# Reading an Interface: A Minibinder for a Fusobacterium DUF386 Protein

The target is a DUF386 domain-containing protein from Fusobacterium, possibly one domain of a longer chain: MIVGKLKDIGLYKGLSKNLDKAIDSILKEEYKKGNVGKNEIDGEKVFFNVQEIEATKDVEEALFETHKKYIDIQIVIDGVENYGVLLSDEGLEVAEPFNYENDFGLFKKSPETIFTLCPEDFIIFFTDEPHMPCLKVNEKKSIKKVVYKIEK
The binder is a 63-residue minibinder, and the starting design is: MSPTEREIARLKELLRKIRNAQVMEDPGLKREPIRKLGGSTAEEADALLKEVEAELAAAEARQ

Where on the target does the binder sit? Much of the site is a strand running N49, V50, Q51, E52, I53. Beside it lie the loop residues V36 and G37, and further strand residues E65, D72, E96, F104, L106 and K149. Loop residues E54, K57, H67, N102, D103 and C134 complete the patch. It is mixed ground: several acids, a few lysines, some greasy side chains and exposed strand backbone.

The binder meets it with helix 1, the loop after it (residues 25 to 28) and helix 2. Helix 3 lies mostly away from the target.

Every structure, gain, loss and draw described here is a computed estimate, not a measurement. Whether any of these designs really binds is unknown. Each design is compared with the template, meaning the best design so far, which at first is the starting design.

## 1. R16L, E25D and L29K

Problem: Three mutations enter the template together: R16L in helix 1, E25D in the loop and L29K at the start of helix 2. One removes a charge, one shortens an acid, one adds a charge. What happens?

Solution: This design is less likely to bind, by the model, so the template stays. In the template, R16 lies against the target's V36 and pairs with E52, E25 pairs with K149 and hydrogen-bonds H67, and L29 rests on I53. The new design has no dependable predicted pose, so its own contacts can't be read. A likely factor is charge: L16 can't pair with E52, and K29 would bring a charge to greasy I53.

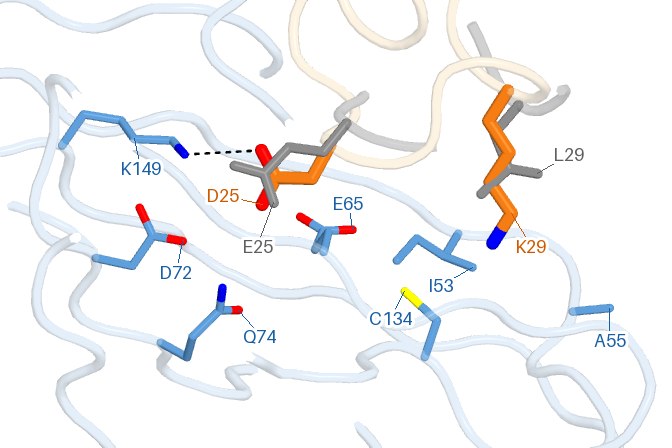
The old side chains are gray, the new ones (E25D, L29K) orange and the target's residues blue, including I53, E65, D72 and K149. Each close-up shows one of several predicted models, with close polar atoms joined by dashes; only those that persist from model to model count as bonds in the text.

## 2. R16Y, V23L and L29M

Problem: Now helix 1 takes R16Y and V23L, and helix 2 takes L29M. Two of the three swap one greasy side chain for another. Is that gentle enough?

Solution: The set is predicted to be strongly damaging, and the template is kept. The template's V23 sits against G37, K38 and N49, with a backbone hydrogen bond to Q51, while L29 touches I53. No trustworthy placement emerges for the new design. Tyrosine has no positive charge to offer E52, which may contribute, but the three mutations can't be separated.

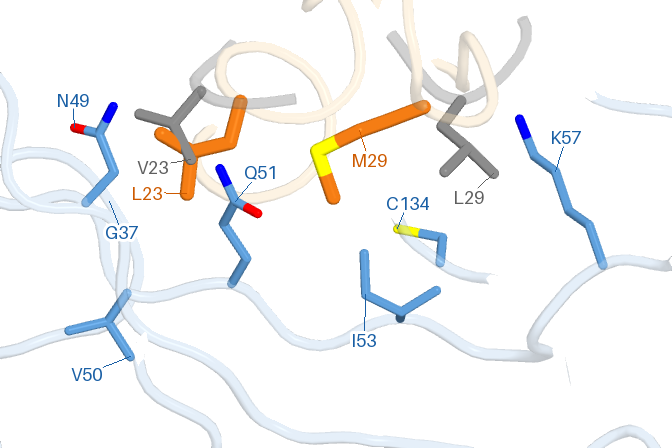
V23L and L29M are shown near the target's G37, N49, V50, Q51 and I53.

## 3. R19W, E25F and P27R

Problem: R19W adds a large aromatic ring to helix 1. In the loop, E25F replaces an acid with another ring, and P27R replaces a proline with a charged chain. Can the loop absorb this?

Solution: By the model, this design is much less likely to bind, and it is set aside. R19 only grazes V36 and G37 in the template, but E25 pairs with K149, and P27 lies against F104 and L106. The model gives no reliable pose for the variant. The probable cost is at the loop, where F25 can't pair with K149 and R27 would set a charge beside two greasy residues.

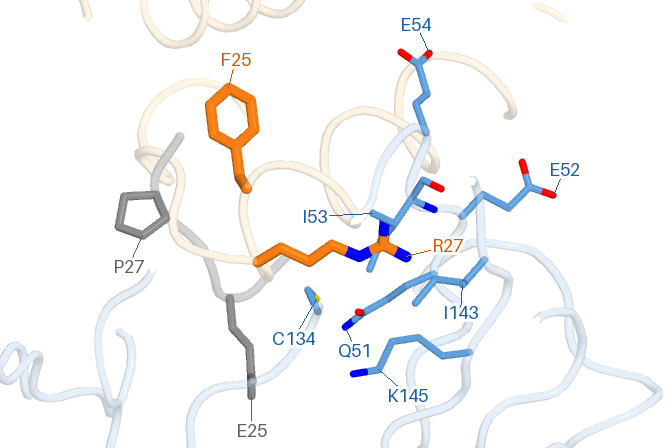
P27R and E25F, with the variant laid onto the earlier design's pose, are shown near the target's Q51, E52, I53 and E54.

## 4. N20Y and M24L

Problem: N20 and M24 sit one turn apart on helix 1. N20Y is a big change in size, M24L a small one. How do they fare as a pair?

Solution: The pair is predicted to be damaging, by a wide margin, and the template holds. N20 packs against V36 and E52, and its side chain hydrogen-bonds the backbone of E52. M24 covers Q51 and I53. The variant's pose is too uncertain to interpret. Tyrosine is much bulkier than asparagine, so crowding at position 20 is a fair suspicion, though M24L isn't cleared.

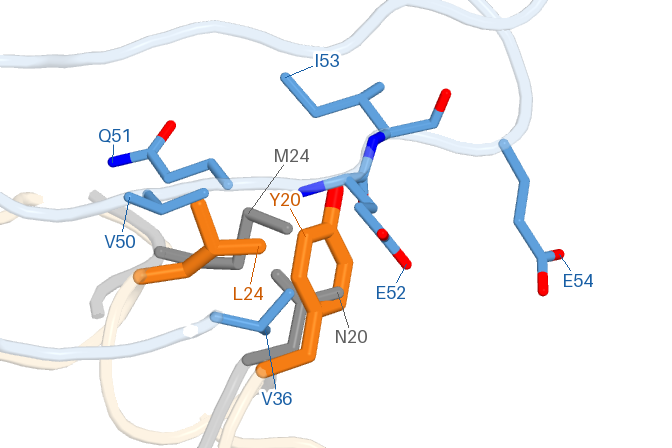
N20Y and M24L, with the variant laid onto the earlier design's pose, are shown near the target's V36, V50, Q51, E52 and I53.

## 5. N20D, E25Y and L29F

Problem: N20D keeps the size of the side chain almost unchanged but makes it acidic. E25Y and L29F bring rings to the loop and helix 2. Does a better match in size rescue position 20?

Solution: It doesn't: the design falls far below the template in predicted binding and isn't carried forward. No firm pose comes with it. Since N20 neighbors the target's E52, one plausible problem is that D20 sets negative charge against negative charge. E25Y also gives up the acid that pairs with K149, so the blame may be shared.

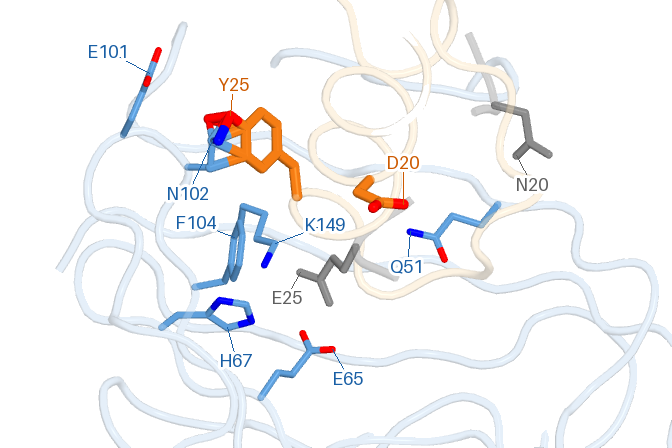
E25Y and N20D are shown near the target's Q51, E65, H67, N102, F104 and K149.

## 6. V23S and P33E

Problem: V23S trades a greasy side chain on helix 1 for a small polar one. P33E puts an acid into helix 2. What does the site make of more polarity?

Solution: The two together are predicted to be highly advantageous, and this design becomes the template. V23 packed on G37, K38 and N49. S23 still touches G37 and N49, and its side chain now hydrogen-bonds the backbone of V50. Nearby, E25 gains hydrogen bonds to N49 and, through its own backbone, to Q51. A small polar side chain plausibly suits this exposed strand. E33 gains only an acid neighbor, E54, which looks unhelpful, but no variant tests either mutation alone.

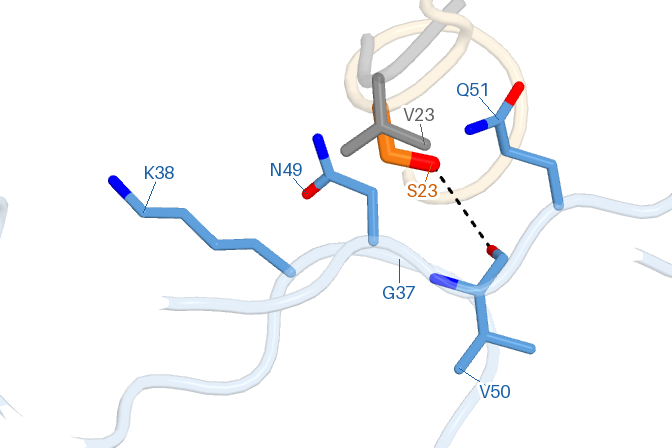
V23S is shown near the target's G37, K38, N49, V50 and Q51.

## 7. M1Q, P27T and G39L

Problem: M1Q lies at the binder's start and G39L in the loop before helix 3, both clear of the target. P27T is in the loop at the interface. Does the set help?

Solution: It is predicted to be advantageous, a plain step up, and it replaces the template. P27 rested on F104 and L106. T27 keeps both and adds hydrogen bonds to E65, from its backbone and from its side chain. Threonine's polarity beside an acid is a reasonable explanation. Still, Q1 and L39 came along, and their effects, if any, don't show as target contacts.

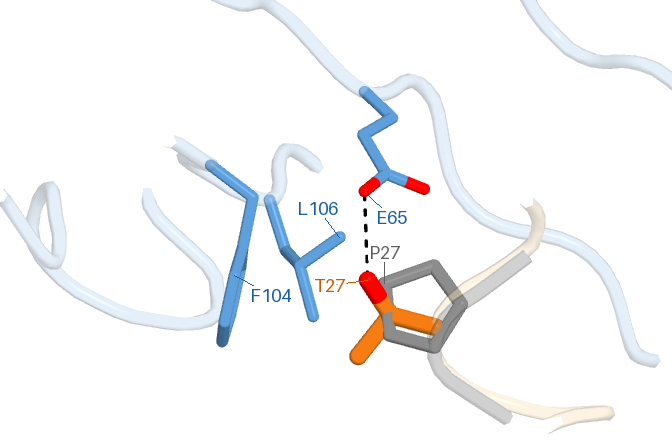
P27T is shown near the target's E65, F104 and L106.

## 8. N20F and R31H

Problem: N20F puts a ring without any polar group on helix 1. R31H changes a basic residue on helix 2. Does the improved template tolerate them?

Solution: No, this design is much less likely to bind, by the model, and the template stands. N20 still hydrogen-bonds the backbone of E52, and R31 pairs with E96. The variant has no settled pose. Phenylalanine's side chain can't hydrogen-bond, and histidine is less dependably charged than arginine, so both contacts are probably weakened.

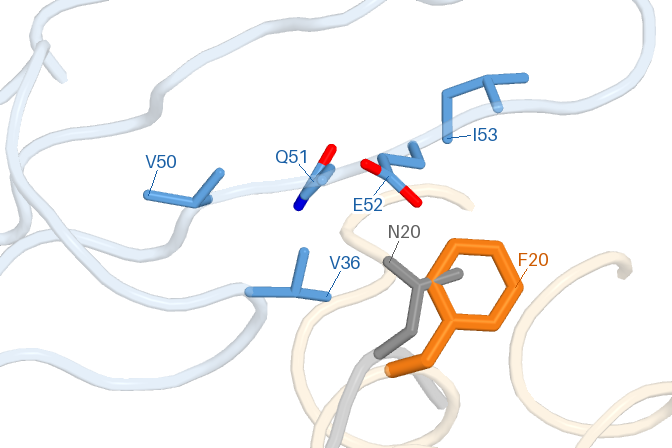
N20F is shown near the target's V36, V50, Q51, E52 and I53.

## 9. R16L, R19Y and S23N

Problem: Three helix 1 positions change: R16L, R19Y and S23N. The last swaps one polar residue for a larger one. Is polarity at 23 enough?

Solution: The set is predicted to be damaging, to a plain degree, and goes no further. This time the pose can be read. L16 only grazes V36 and has lost E52. Y19 touches V36 and G37 as lightly as R19 did. N23 packs on G37, K38 and N49 but drops the hydrogen bond to V50's backbone. The lost charge pair is the likeliest cost, with N23 a possible partner in it.

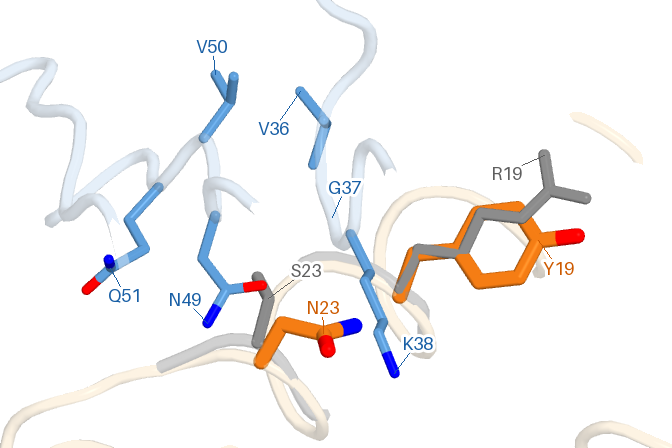
S23N and R19Y are shown near the target's V36, G37, K38, N49, V50 and Q51.

## 10. G28A and E51K

Problem: G28A adds one methyl group in the loop, and E51K reverses a charge on helix 3. Does either matter?

Solution: Together they are predicted to be tolerated, with no real change, so the template remains. Neither position has a steady target contact before or after. S23 picks up a backbone hydrogen bond to Q51, without visible benefit. Mutations away from the target would be expected to matter little, and that fits here.

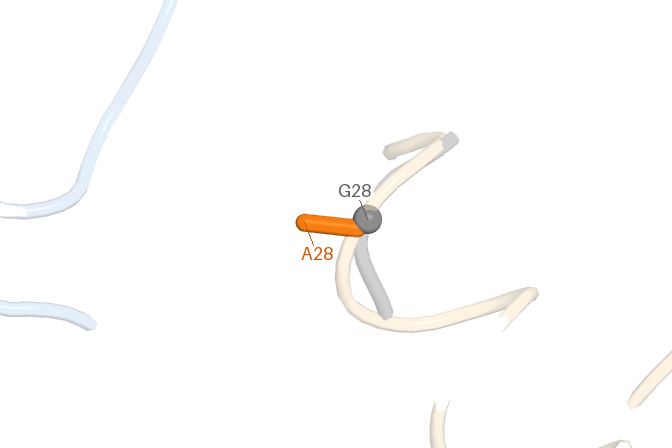
G28A is shown, with no target residue close enough to be drawn.

## 11. E25Y, R31A and E43D

Problem: E25Y returns, now in the improved template. R31A strips helix 2 of a charge, and E43D shortens an acid on helix 3. What gives?

Solution: Predicted binding drops heavily, and the template is unchanged. E25 had been busy, with hydrogen bonds to N49 and Q51 and a salt bridge to K149. Y25 instead packs on H67, N102 and K149. A31 no longer reaches E96, and S23 loses its bond to V50's backbone. Two charge pairs vanish, which probably hurts. D43 merely moves away from the acid E101.

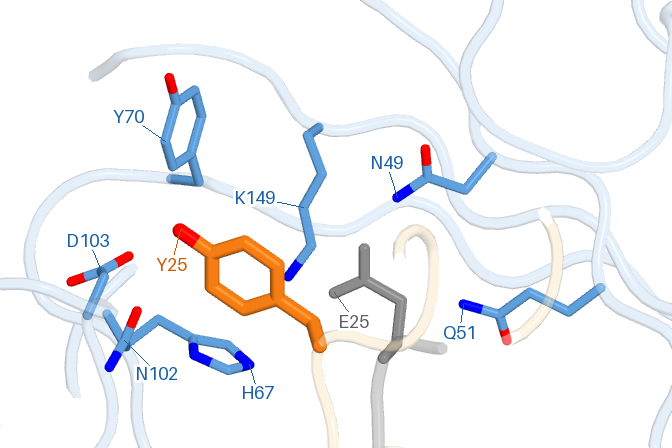
E25Y is shown near the target's N49, Q51, H67, N102, D103 and K149.

## 12. P3A, E25K and R62Q

Problem: P3A and R62Q sit far from the target, near the two ends of the chain. E25K reverses the charge in the loop. Where does that leave the design?

Solution: It is predicted to be severely damaging, and the template survives. K25 only brushes H67, N102, F104 and K149, and the hydrogen bonds to N49 and Q51 are gone. So is the pairing with K149, as expected when two lysines meet. The distant mutations show no contacts, which doesn't prove them harmless.

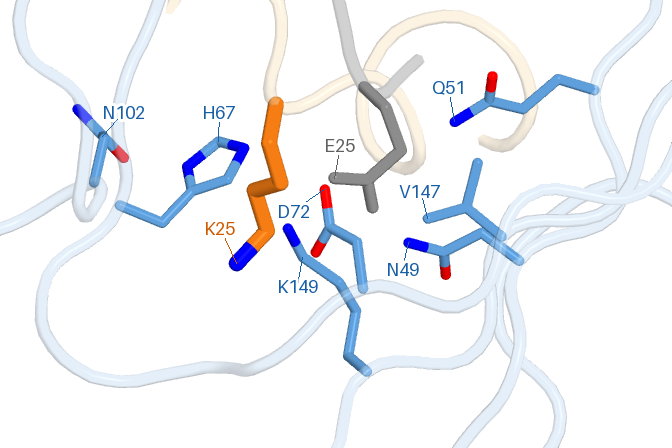
E25K is shown near the target's N49, Q51, H67, D72, N102 and K149.

## 13. R16Y, S23T and R31M

Problem: R16Y and S23T alter helix 1, and R31M takes the charge from helix 2. Can hydrogen bonds stand in for charge?

Solution: Not well enough, on this evidence: the design is less likely to bind, by the model, and is dropped. Y16 packs on V36 and E52 and even hydrogen-bonds E52. T23 keeps the bond to V50's backbone and adds one to Q51. But M31 has no steady contact where R31 paired with E96. The loss of two positive charges facing acids is a plausible reason.

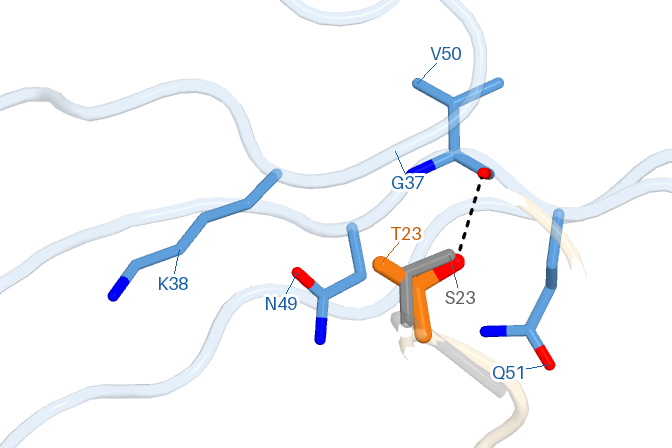
S23T is shown near the target's G37, K38, N49, V50 and Q51.

## 14. M24I, E25D and D26W

Problem: M24I is a greasy swap at the end of helix 1. Next door in the loop, E25D shortens an acid and D26W replaces one with a large ring. How does the loop respond?

Solution: The set is predicted to be damaging, plainly though not extremely, and the template stays put. I24 holds the same neighbors, Q51 and I53. D25 still pairs with K149 but loses N49 and Q51, while W26 leaves its salt bridge with K57 to pack on N102 and F104. The shorter acid and the lost charge pair probably share the cost.

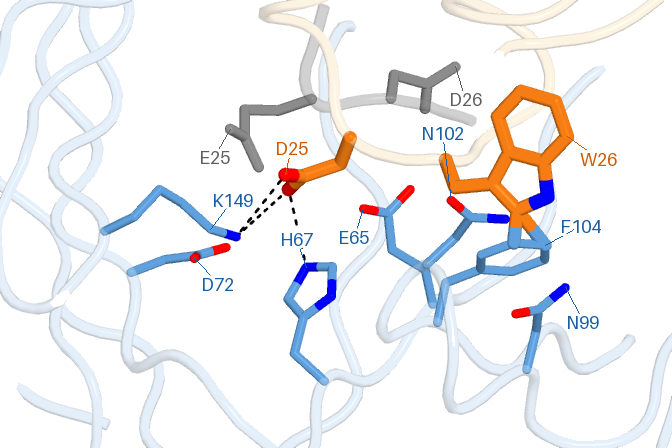
E25D and D26W are shown near the target's E65, H67, D72, N102, F104 and K149.

## 15. E25K and K50A

Problem: E25K comes back, this time with K50A on helix 3, away from the target. Does different company change its fate?

Solution: It is again predicted to be strongly damaging, and the template is retained. Yet the contacts look rich: K25 pairs with E65 and D72 and hydrogen-bonds H67 and H131, with K149 as an unfavorable like-charged neighbor. A50 touches nothing. The contacts don't explain so large a fall.

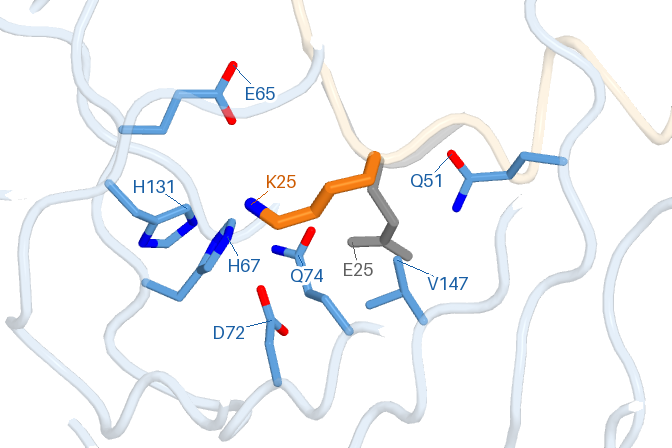
E25K is shown near the target's Q51, E65, H67, D72, H131 and V147.

## 16. E25K, K30F and L49E

Problem: E25K appears once more, with K30F on helix 2 and L49E on helix 3, neither of them facing the target. What should we expect now?

Solution: This design is more likely to bind, by the model, a plain gain, and it becomes the template. K25 barely meets N102 and F104, and F30 and E49 meet nothing. D26 swaps its pairing with K57 for packing on H67, and S23 trades its bond to V50's backbone for a backbone bond to Q51. These contacts don't account for the gain. As E25K fared badly in two other sets, it can't take the credit alone.

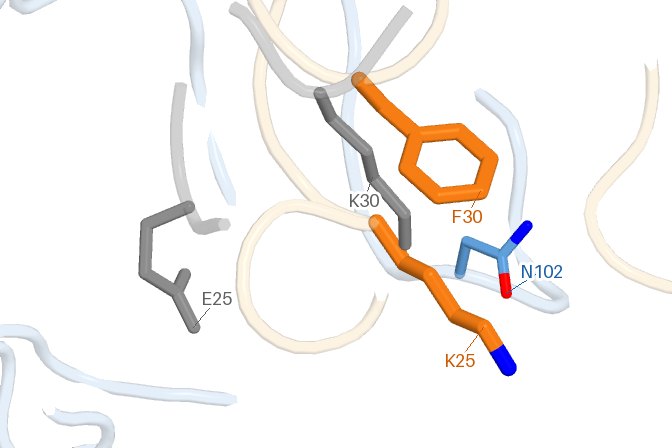
E25K and K30F, with the old binder laid onto the new pose, are shown near the target's N102.

## 17. A21L, G28A and I34L

Problem: A21L and I34L are greasy changes on helices 1 and 2, off the interface. G28A is back in the loop. Is there room for them?

Solution: There seems to be: the set is predicted to be tolerated, about level with the template, which is kept. Residue 28 makes a backbone hydrogen bond to E65 as glycine and still makes it as alanine. L21 and L34 have no steady target contact. An unchanged interface fits an unchanged prediction.

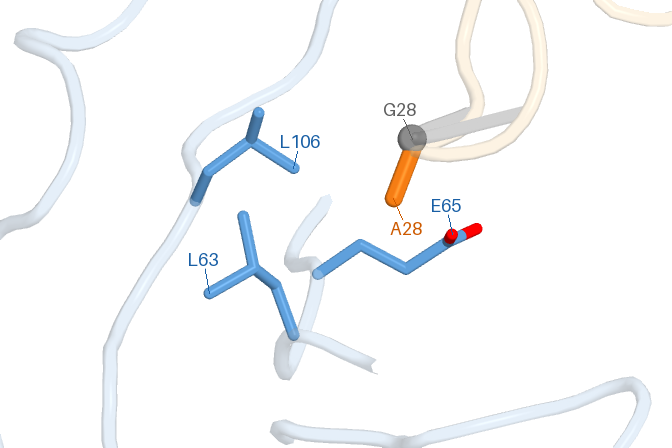
G28A is shown near the target's L63, E65 and L106.

## 18. R19A, N20E and E32Q

Problem: R19A trims helix 1, N20E puts a longer acid there, and E32Q neutralizes an acid on helix 2. Which way does it go?

Solution: Sharply down, by the model, and the template isn't replaced. R19 offered only a light touch on V36 and G37. N20 held E52's backbone, and E32 paired with K57. No credible pose is available for the variant. E20 would probably face repulsion from E52, and Q32 can't form a salt bridge, so at least two contacts are in doubt.

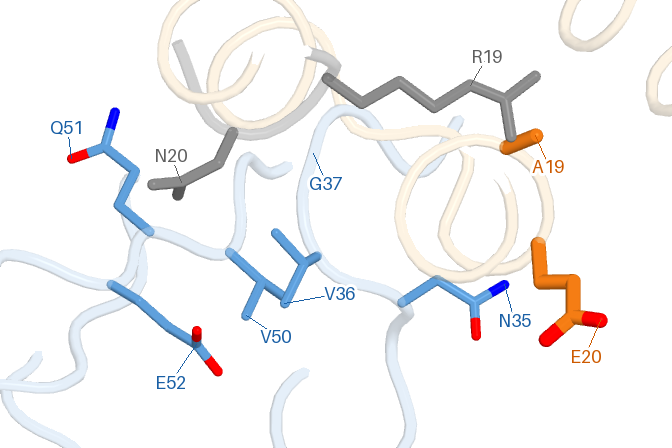
N20E and R19A, with the variant laid onto the earlier design's pose, are shown near the target's V36, G37, V50, Q51 and E52.

## 19. K25R, T27S and I34L

Problem: K25R keeps the positive charge, T27S keeps the hydroxyl, and I34L stays greasy. Are such like-for-like swaps neutral?

Solution: They are predicted to be tolerated, with no clear change, so the template stands. R25 touches N102 and F104 as lightly as K25 did. S27 hydrogen-bonds E65, where T27 packed on it. M24 gains I53, while E32 loses its salt bridge with K57. Similar chemistry, with small gains and losses offsetting, is a likely reading.

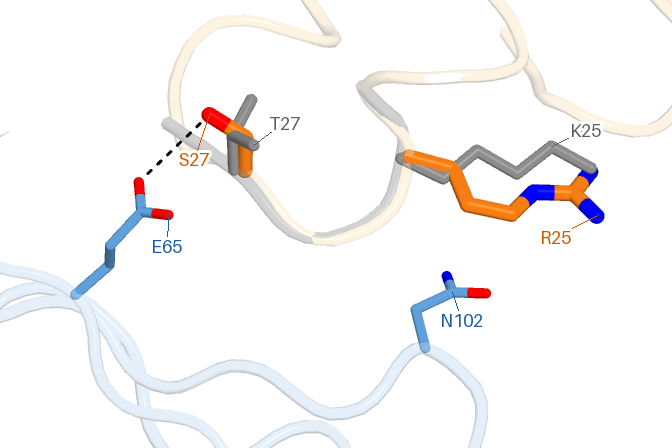
K25R and T27S are shown near the target's E65 and N102.

## The best design

The template from design 16 is the overall best, predicted to be far more likely to bind than the start: QSPTEREIARLKELLRKIRNAQSMKDTGLFREEIRKLGLSTAEEADALEKEVEAELAAAEARQ

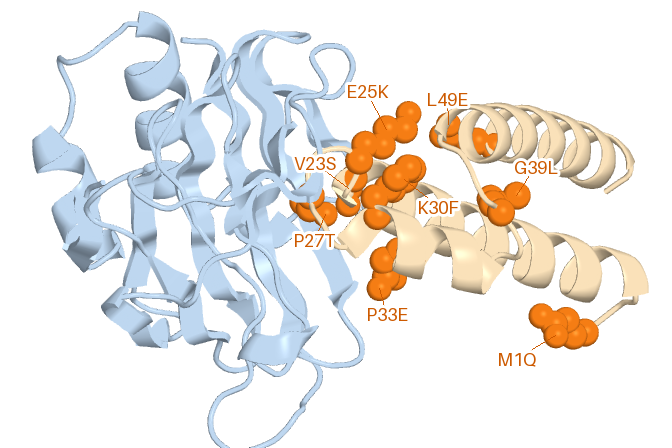
The whole final complex shows the target in pale blue and the binder in pale orange, with side chains that differ from the start as orange spheres.

## What this target wants from a binder

On helix 1, the predictions favor arginine at 16, against V36 and paired with E52; sets with leucine or tyrosine there all lost ground. Position 20 favors asparagine, whose side chain reaches E52's backbone. Every set with a ring or an acid there fell far. Position 23 favors a small polar residue: serine came in with a large gain, and sets with asparagine or threonine did worse. Methionine at 24 covers Q51, and neither leucine nor isoleucine arrived in a winning set.

In the loop, position 25 is the open question. Aromatic rings and aspartate appeared only in losing sets, while lysine both lost and won depending on its company. At 26, an acid that can pair with a lysine looks better than tryptophan. Position 27 favors a small hydroxyl residue near E65, and 28 accepts glycine or alanine.

On helix 2, L29 lies by K57 and C134 in the best design, and sets that replaced it lost. R31 should keep its charge for E96, since histidine, alanine and methionine all came with losses. E32 pairs with K57 and K36 with E54, though losing the E32 pair was once tolerated.

What should be avoided, then? The predictions warn against bulk or negative charge beside E52, and against giving up the arginines that face acids. Most mutations came in groups, so these are leanings rather than proofs.